# Binding a helix and its flanking loops on cyclic pyranopterin monophosphate synthase

How does a binder grip a surface made largely of small side chains? This site on cyclic pyranopterin monophosphate synthase is rich in alanine, proline and glycine, with a few larger nonpolar residues and some charged ones. Small residues offer little area to bury, and their only hydrogen-bonding groups belong to the backbone.

Target sequence: MQPLRMIDVGDKPVTRRMARASGLIRAQPATIVRLAAGNLEKGDALTAAHFAGVMAAKQTSTLVPLCHPLPLDAVELALTICGPEYVSIEATVRATTRTGVEMEALCAVTAAALTIYDMCKSIDRTMSIESIRLEEKTGGIRGNFLRS

Starting minibinder, 93 residues: SELAKALEMFDAVEAEAGELSFEGKLRLARTMASTASPHLNEDPSARDILRRRFARLERVLNSDEPSNQGRRMTITTFKGPDGWNIRVTVSRV

Predicted starting complex, target first:
Amino acid sequence: MQPLRMIDVGDKPVTRRMARASGLIRAQPATIVRLAAGNLEKGDALTAAHFAGVMAAKQTSTLVPLCHPLPLDAVELALTICGPEYVSIEATVRATTRTGVEMEALCAVTAAALTIYDMCKSIDRTMSIESIRLEEKTGGIRGNFLRS
Amino acid sequence: SELAKALEMFDAVEAEAGELSFEGKLRLARTMASTASPHLNEDPSARDILRRRFARLERVLNSDEPSNQGRRMTITTFKGPDGWNIRVTVSRV
């Protein structure tokens, strides 16, 4: 049995790193309208989800216990209505650090998605978070990733 | 079908419109334009249905003149170089 440990990154070079993640939320058309209008019982869910994602990126090491706490240079979220039944979430995180920021991007998308779910659940019990995935990362010693 | 789901959204938008600020109405109009515009190029029947729904939406969104504070939305269905599109514009009355 291998004990849990946080990986020692002290010998890794400091580089400019980026990660981009995406998520997809399915909801009924009427729910999508309420999201766009910003008139849910708890308020403007798209705006709330944006801030929730930014906060989660900065708090990633408190959610994912073996991730290193990292100073972030930027967190950018885009929440876009895609057709009559979908919201697309994209997060891009940048840092100048010894390890990648893919978990920060994934946490941002996840928290934004959960915030939308929470704020819509009283009117749409059938919502689903259908994907959360890494789309791109750059700046690591082991090379870049771009999902095809 | 995706057209049928887009048409359901018009009913929901029209039901919600009377409680919104002008900015909320504009955001809904632009959401409907982006959601419905791909269907304008599927066939003439879909295009005719959508043109009628946008005309009704425009009337609904402009009907509460006090909350609009002298602003008006125009929703225009037009044929451009890449096919049929929708434009949402704002003007002062």
């Amino acid at each position: 049995m291998q004990p849990l440990r946080m990986i020692d990154v002290g010998d890794k070079p400091v580089t400019r790193r980026m990660a981009r993640a995406s998520g997809l939320i399915r909801a009924q058309p009427a729910t999508i309208v309420r999201l766009a209008a910003g008139n849910l019982e708890k308020g403007d869910a798209l705006t709330a989800a944006h801030f929730a994602g930014v906060m989660a990126a900065k708090q990633t090491s408190t959610l994912v216990p073996l991730c290193h706490p990292l100073p972030l240079d930027a967190v950018e979220l885009a929440l876009t209505i895609c057709g009559p039944e979908y919201v697309s979430i994209e997060a891009t995180v940048r840092a100048t650090t010894r390890t990648g920021v893919e978990m920060e991007a994934l946490c941002a998308v996840t928290a934004a998605a959960l915030t939308i779910y929470d704020m819509c659940k009283s009117i749409d019990r059938t919502m689903s978070i259908e994907s959360i995935r890494l789309e791109e990362k750059t700046g690591g010693i082991r090379g870049n990733f771009l999902r095809s | 079908s995706e057209l049928a789901k887009a048409l359901e959204m018009f009913d929901a938008v029209e039901a919600e419109a009377g409680e919104l600020s002008f900015e909320g109405k504009l955001r809904l109009a632009r959401t409907m334009a982006s959601t419905a515009s791909p269907h304008l190029n599927e066939d003439p029947s879909a295009r005719d249905i959508l043109r009628r729904r946008f005309a009704r939406l425009e009337r609904v969104l402009n009907s509460d003149e006090p909350s609009n504070q002298g602003r008006r939305m125009t929703i225009t269905t037009f044929k451009g170089p890449d096919g049929w599109n929708i434009r949402v514009t704002v003007s002062r009355v």

Each step makes one or more swaps in the best design so far, called the parent, and compares the result with it. All structures and binding effects here come from computation rather than measurement.

## 1. L20H

Should L20H be made, recognition of the target is predicted to deteriorate sharply. In the parent, L20 sits in a binder loop and rests against target A37 and N39. With histidine, no reliable complex emerges. A rigid, polar ring is probably a poor substitute for leucine against an alanine methyl group. L20 stays.

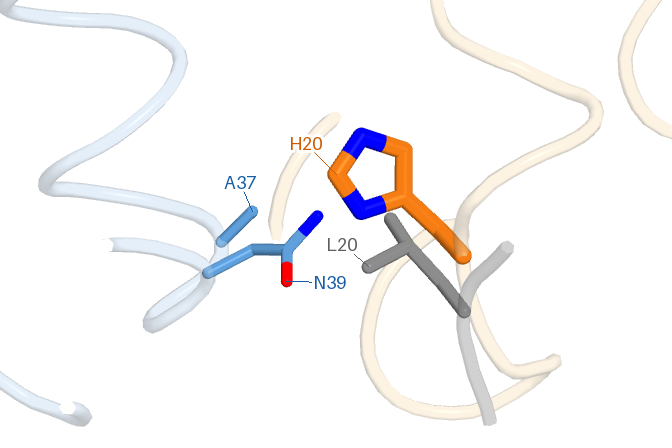
L20H beside target A37 and N39, with the old side chain gray, the new one orange and target residues blue. Each close-up shows one of several predicted models, with close polar atoms joined by dashes; the text goes by what most predictions agree on, which may be fewer bonds.

## 2. L28F

Once L28F is introduced, the design is expected to become a much weaker binder. L28, on the binder's second helix, fits against target V33, A36 and A37, whereas the variant cannot be placed with confidence. Phenylalanine is also nonpolar, so the likely problem is shape: its broad ring may hold the helices apart. L28 stays.

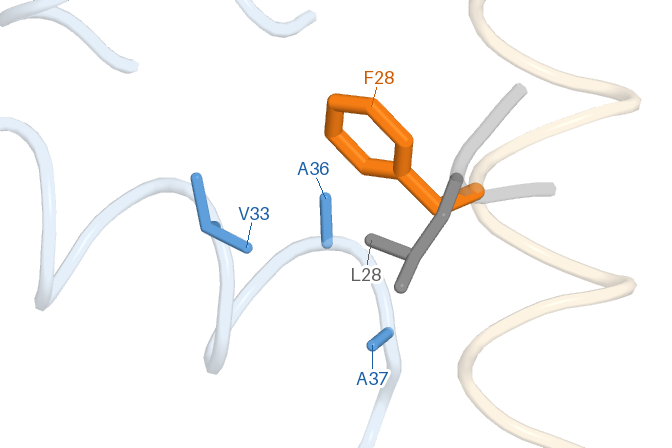
L28F with target V33, A36 and A37.

## 3. A6D

A6D, applied to this binder, yields far looser predicted binding. A6, on the binder's first helix, only grazes target P84, yet aspartate leaves the binding mode uncertain. A carboxylate here may lose water without finding a partner, since proline offers it no hydrogen bond. The swap is dropped.

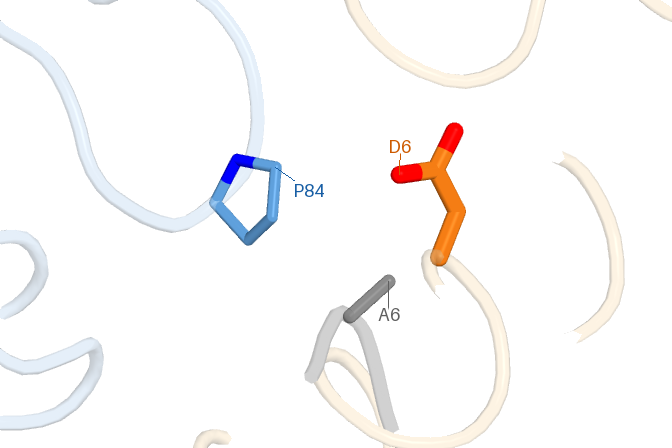
A6D near target P84.

## 4. T35I

Here T35I is examined, and modelled binding is enhanced by it. On the binder's second helix, both threonine and isoleucine lie against target G83 and P84. Isoleucine keeps the branched shape but replaces the hydroxyl with hydrocarbon, which plausibly suits this nonpolar patch. Binder R27 also gains a hydrogen bond to the backbone of target L35. T35I is carried forward.

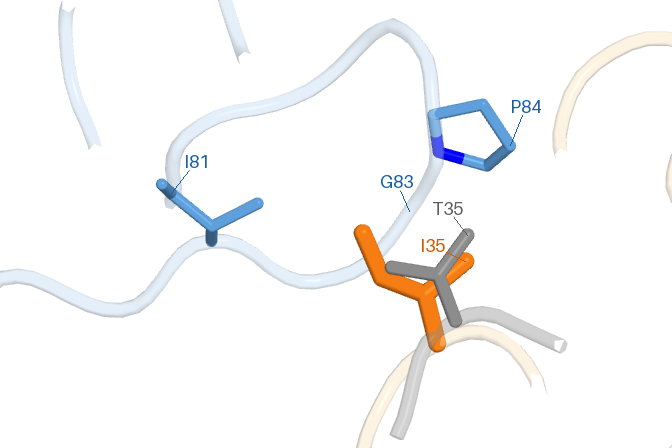
T35I with target I81, G83 and P84.

## 5. E2D

The complex with the binder bearing E2D is predicted to be tighter than with the parent. The swap shortens an acidic side chain near the start of the binder's first helix. Both versions merely brush target P84, so the contacts do not explain the gain. E2D joins the parent.

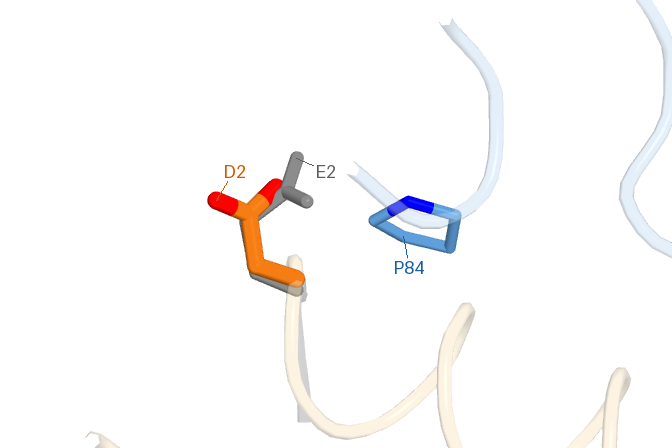
E2D near target P84.

## 6. K5L

Should K5L be made, recognition of the target is expected to deteriorate. K5, on the binder's first helix, lies against target P84 and E85 and forms a salt bridge with the latter. Leucine preserves the packing but cannot pair with a charge, which probably accounts for the loss. K5 stays.

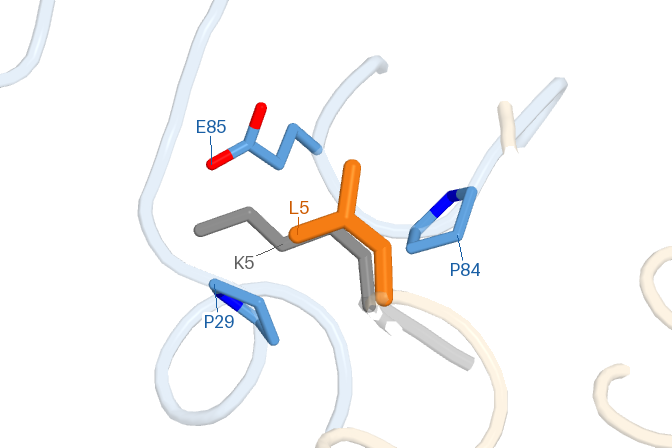
K5L with target P29, P84 and E85.

## 7. M9A and R27S

Once M9A and R27S are introduced, computed binding becomes far weaker. In the parent, M9 reaches from the first helix in among target P29, I32, V33 and P84. R27, on the binder's second helix, hydrogen-bonds to the backbone of target L35 and A36 and forms a salt bridge with target D44.

The variant has no convincing bound arrangement. Both replacements are probably too short to reach the old partners, although this step cannot divide the blame. Neither is kept.

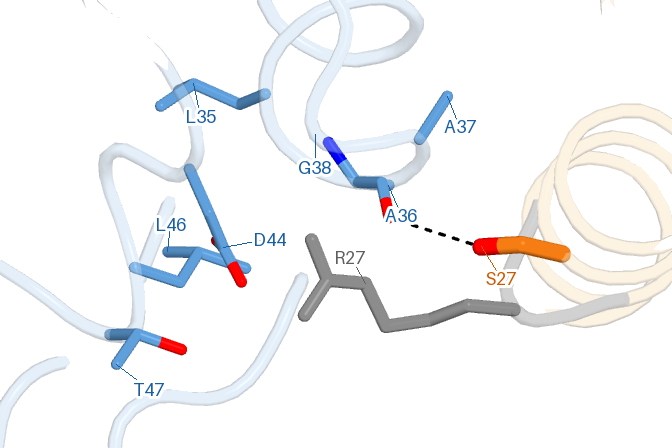
R27S with surrounding target residues, including L35, A36 and D44.

## 8. G18S

G18S yields a binder predicted to hold the target more loosely. Neither glycine nor serine makes a lasting target contact from this position late in the binder's first helix, so the contacts offer no explanation. Glycine may allow a backbone shape that helps the helix turn into the following loop. G18 stays.

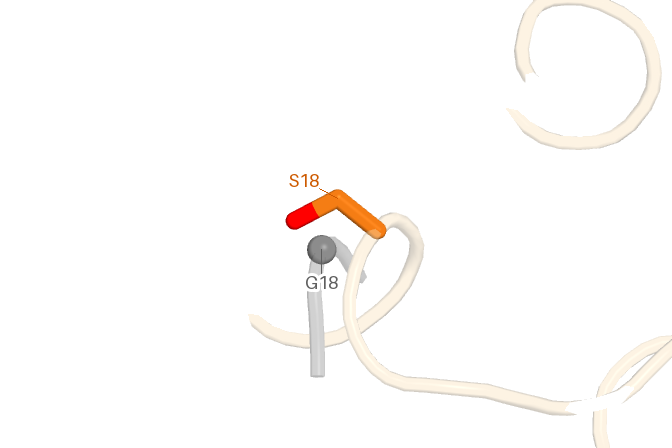
G18S, with no target residue close enough to be drawn.

## 9. E8D and T31G

Here E8D and T31G are examined together, and predicted binding is greatly diminished. On the binder's first helix, E8 leans on target P29, while the shorter aspartate makes no steady contact. On its second helix, T31 meets target A36 and I81, while glycine only skims I81.

The effects spread. Binder M9 loses target P29, and binder A12 loses target A30 and V33, although binder L28 gains contact with target A36. Glycine removes packing surface and tends to destabilize helices, but either swap could contribute. Both are dropped.

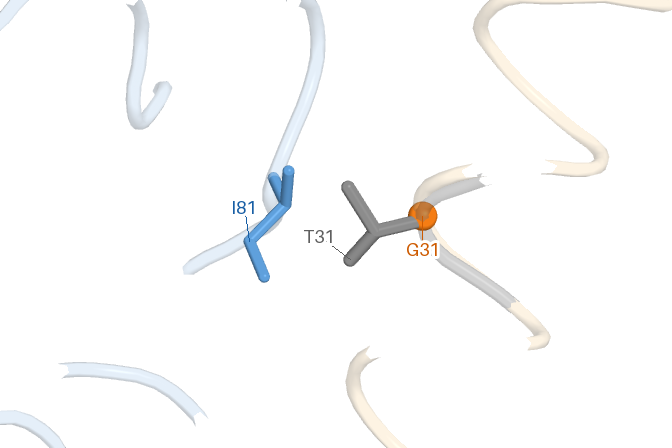
T31G near target I81, with the old binder laid onto the new pose.

## 10. R27Q

The complex with the binder bearing R27Q is predicted to be far looser than with the parent. No dependable placement is found for this variant. Glutamine can donate hydrogen bonds, but it is shorter than arginine and neutral. It probably cannot reproduce the bonds to the backbone of target L35 and A36, and it cannot form the salt bridge with target D44. Losing binder R27 is thus costly even with M9 intact, and the arginine stays.

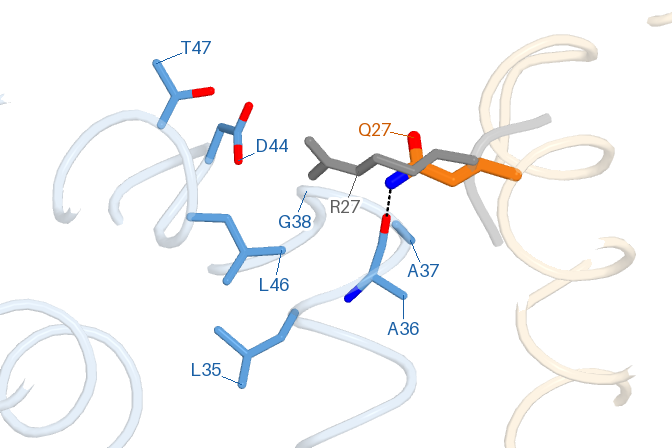
R27Q with surrounding target residues, including L35, A36 and D44.

## 11. E8Y

Should E8Y be made, modelled recognition of the target deteriorates. Tyrosine touches target P29 as glutamate does, but binder A12 loses contact with target A30. The bulky ring may nudge the binder's first helix out of position without adding a useful interaction. E8 stays.

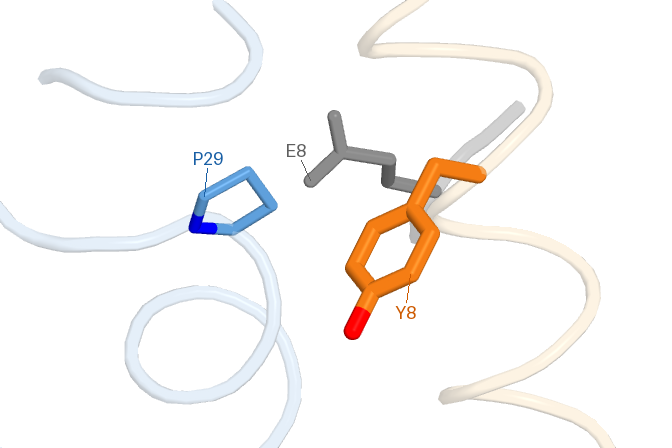
E8Y beside target P29.

## 12. A6I and E16I

Once A6I and E16I are introduced, the design is expected to become a tighter binder. Both lie on the binder's first helix. I6 settles against target P84, which alanine hardly reaches. I16 keeps glutamate's contact with target R34 and adds target V33. Elsewhere, binder E19 gains a salt bridge with target R34, while binder I35 loses target P84.

Broader nonpolar coverage is a plausible reason for the gain, but neither swap is tested alone. Both are carried forward.

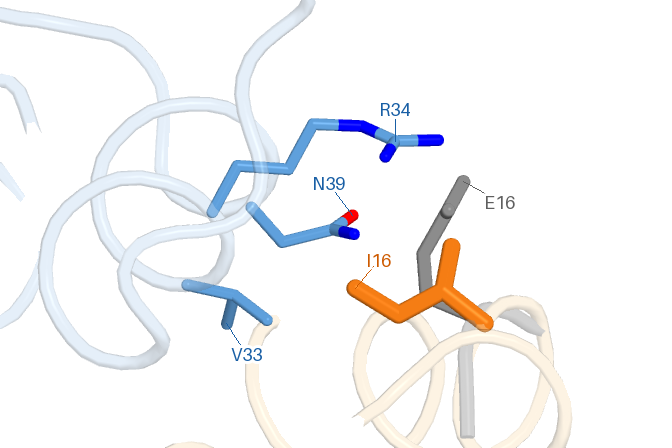
E16I with target V33, R34 and N39.

## 13. G24Q

G24Q, applied to this binder, yields predicted binding about equivalent to the parent's. G24, on the binder's second helix, scarcely meets target A36 and A37. Glutamine rests on target A37 and hydrogen-bonds to the backbone of target G38. However, binder L20 loses target A37, and binder R27 loses its bond to target L35. The gains and losses appear to cancel, and G24 stays.

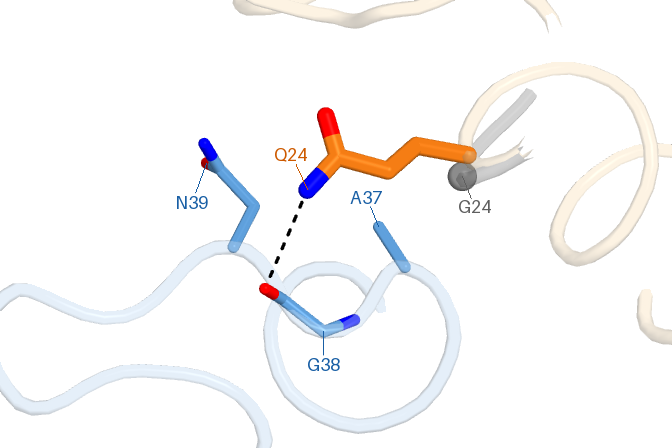
G24Q with target A37, G38 and N39.

## 14. D2E

Here D2E is examined, and computed binding is essentially unaffected. Either acid lies against target P84. This swap reverses step 5 without undoing its benefit, suggesting that the preference depends on the surrounding sequence, which now includes binder I6 and I16. D2 stays.

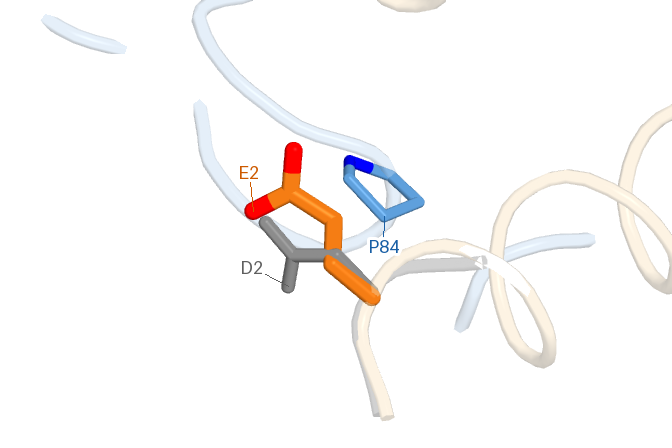
D2E beside target P84.

## 15. D2E and G24Q

The complex with the binder bearing D2E and G24Q is predicted to be about as tight as with the parent. Binder E2 keeps the contact with target P84. Binder Q24 again engages target A37 and G38, while binder L20 and R27 lose the same contacts as in step 13. The swaps show no sign of cooperating, and neither is kept.

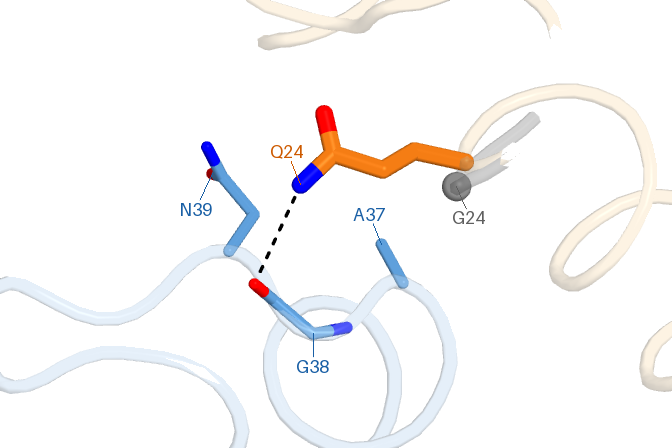
G24Q alongside target A37, G38 and N39.

## 16. A12F

Should A12F be made, recognition of the target is expected to continue largely unaltered. From the binder's first helix, phenylalanine retains alanine's contacts with target A30 and V33 and extends to target R34. Binder I35 also picks up target C82. There seems to be room for a ring, but the added contacts bring no clear advantage. A12 stays.

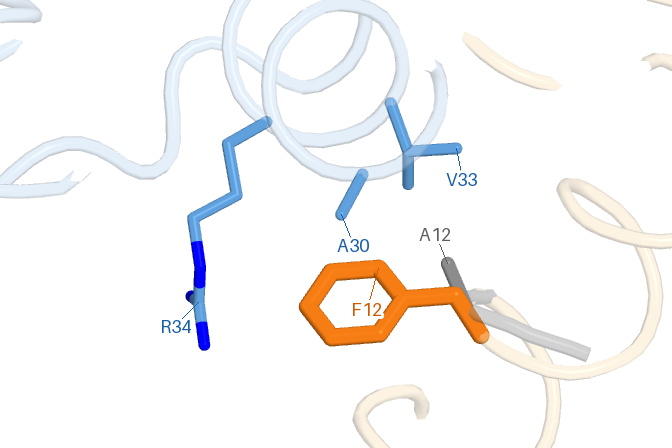
A12F with target A30, V33 and R34.

## 17. M9Y

Once M9Y is introduced, predicted binding becomes much weaker. Tyrosine meets target P29, I32, V33 and P84, just as methionine does. Its neighbors suffer, though: binder D2 loses target P84, and binder K5 and E8 lose target P29. Flexible methionine probably molds itself to this nonpolar cluster, whereas a rigid ring may prop the helix away. M9 stays.

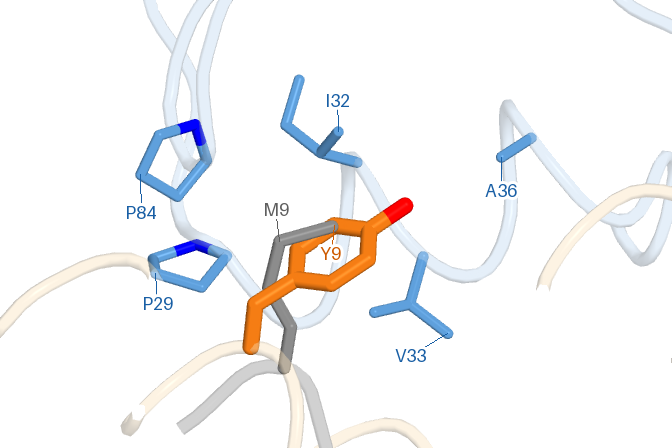
M9Y with target P29, I32, V33, A36 and P84.

## The resulting design

The best design overall comes from step 12. It carries E2D, A6I, E16I and T35I, and is predicted to bind far better than the start.

Final sequence: SDLAKILEMFDAVEAIAGELSFEGKLRLARTMASIASPHLNEDPSARDILRRRFARLERVLNSDEPSNQGRRMTITTFKGPDGWNIRVTVSRV

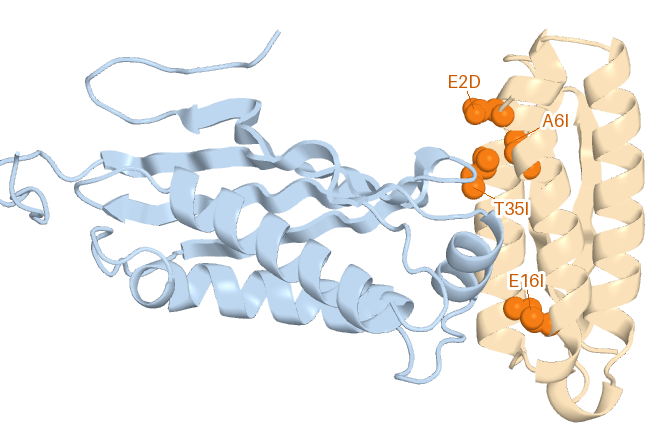
The whole final complex, with the target pale blue, the binder pale orange and side chains that differ from the start as orange spheres.

## What this target wants from a binder

The predictions favor a nonpolar, nonaromatic center: binder M9 among target P29, I32, V33 and P84, binder L28 against target V33 and A37, and binder L20 against target A37 and N39. They favor extending this surface with isoleucine at binder position 35, which ends up against target I81 and G83, and at positions 6 and 16 taken together.

Among polar residues, the clearest preference is for binder R27, which engages both the target backbone and target D44. Lysine is preferred to leucine at binder position 5, although its salt bridge is absent from the final model. The predictions also support keeping binder E8, G18 and, on the evidence of a paired swap only, T31.

They disfavor the rings tried at binder positions 8, 9, 20 and 28, aspartate at 6, and a shorter, neutral side chain at 27. Binder positions 2, 12 and 24 tolerate the alternatives tried in the final design without benefiting. Across the series, the predictions favor added nonpolar contact at the edges, provided the central packing and the arginine's bonds remain intact.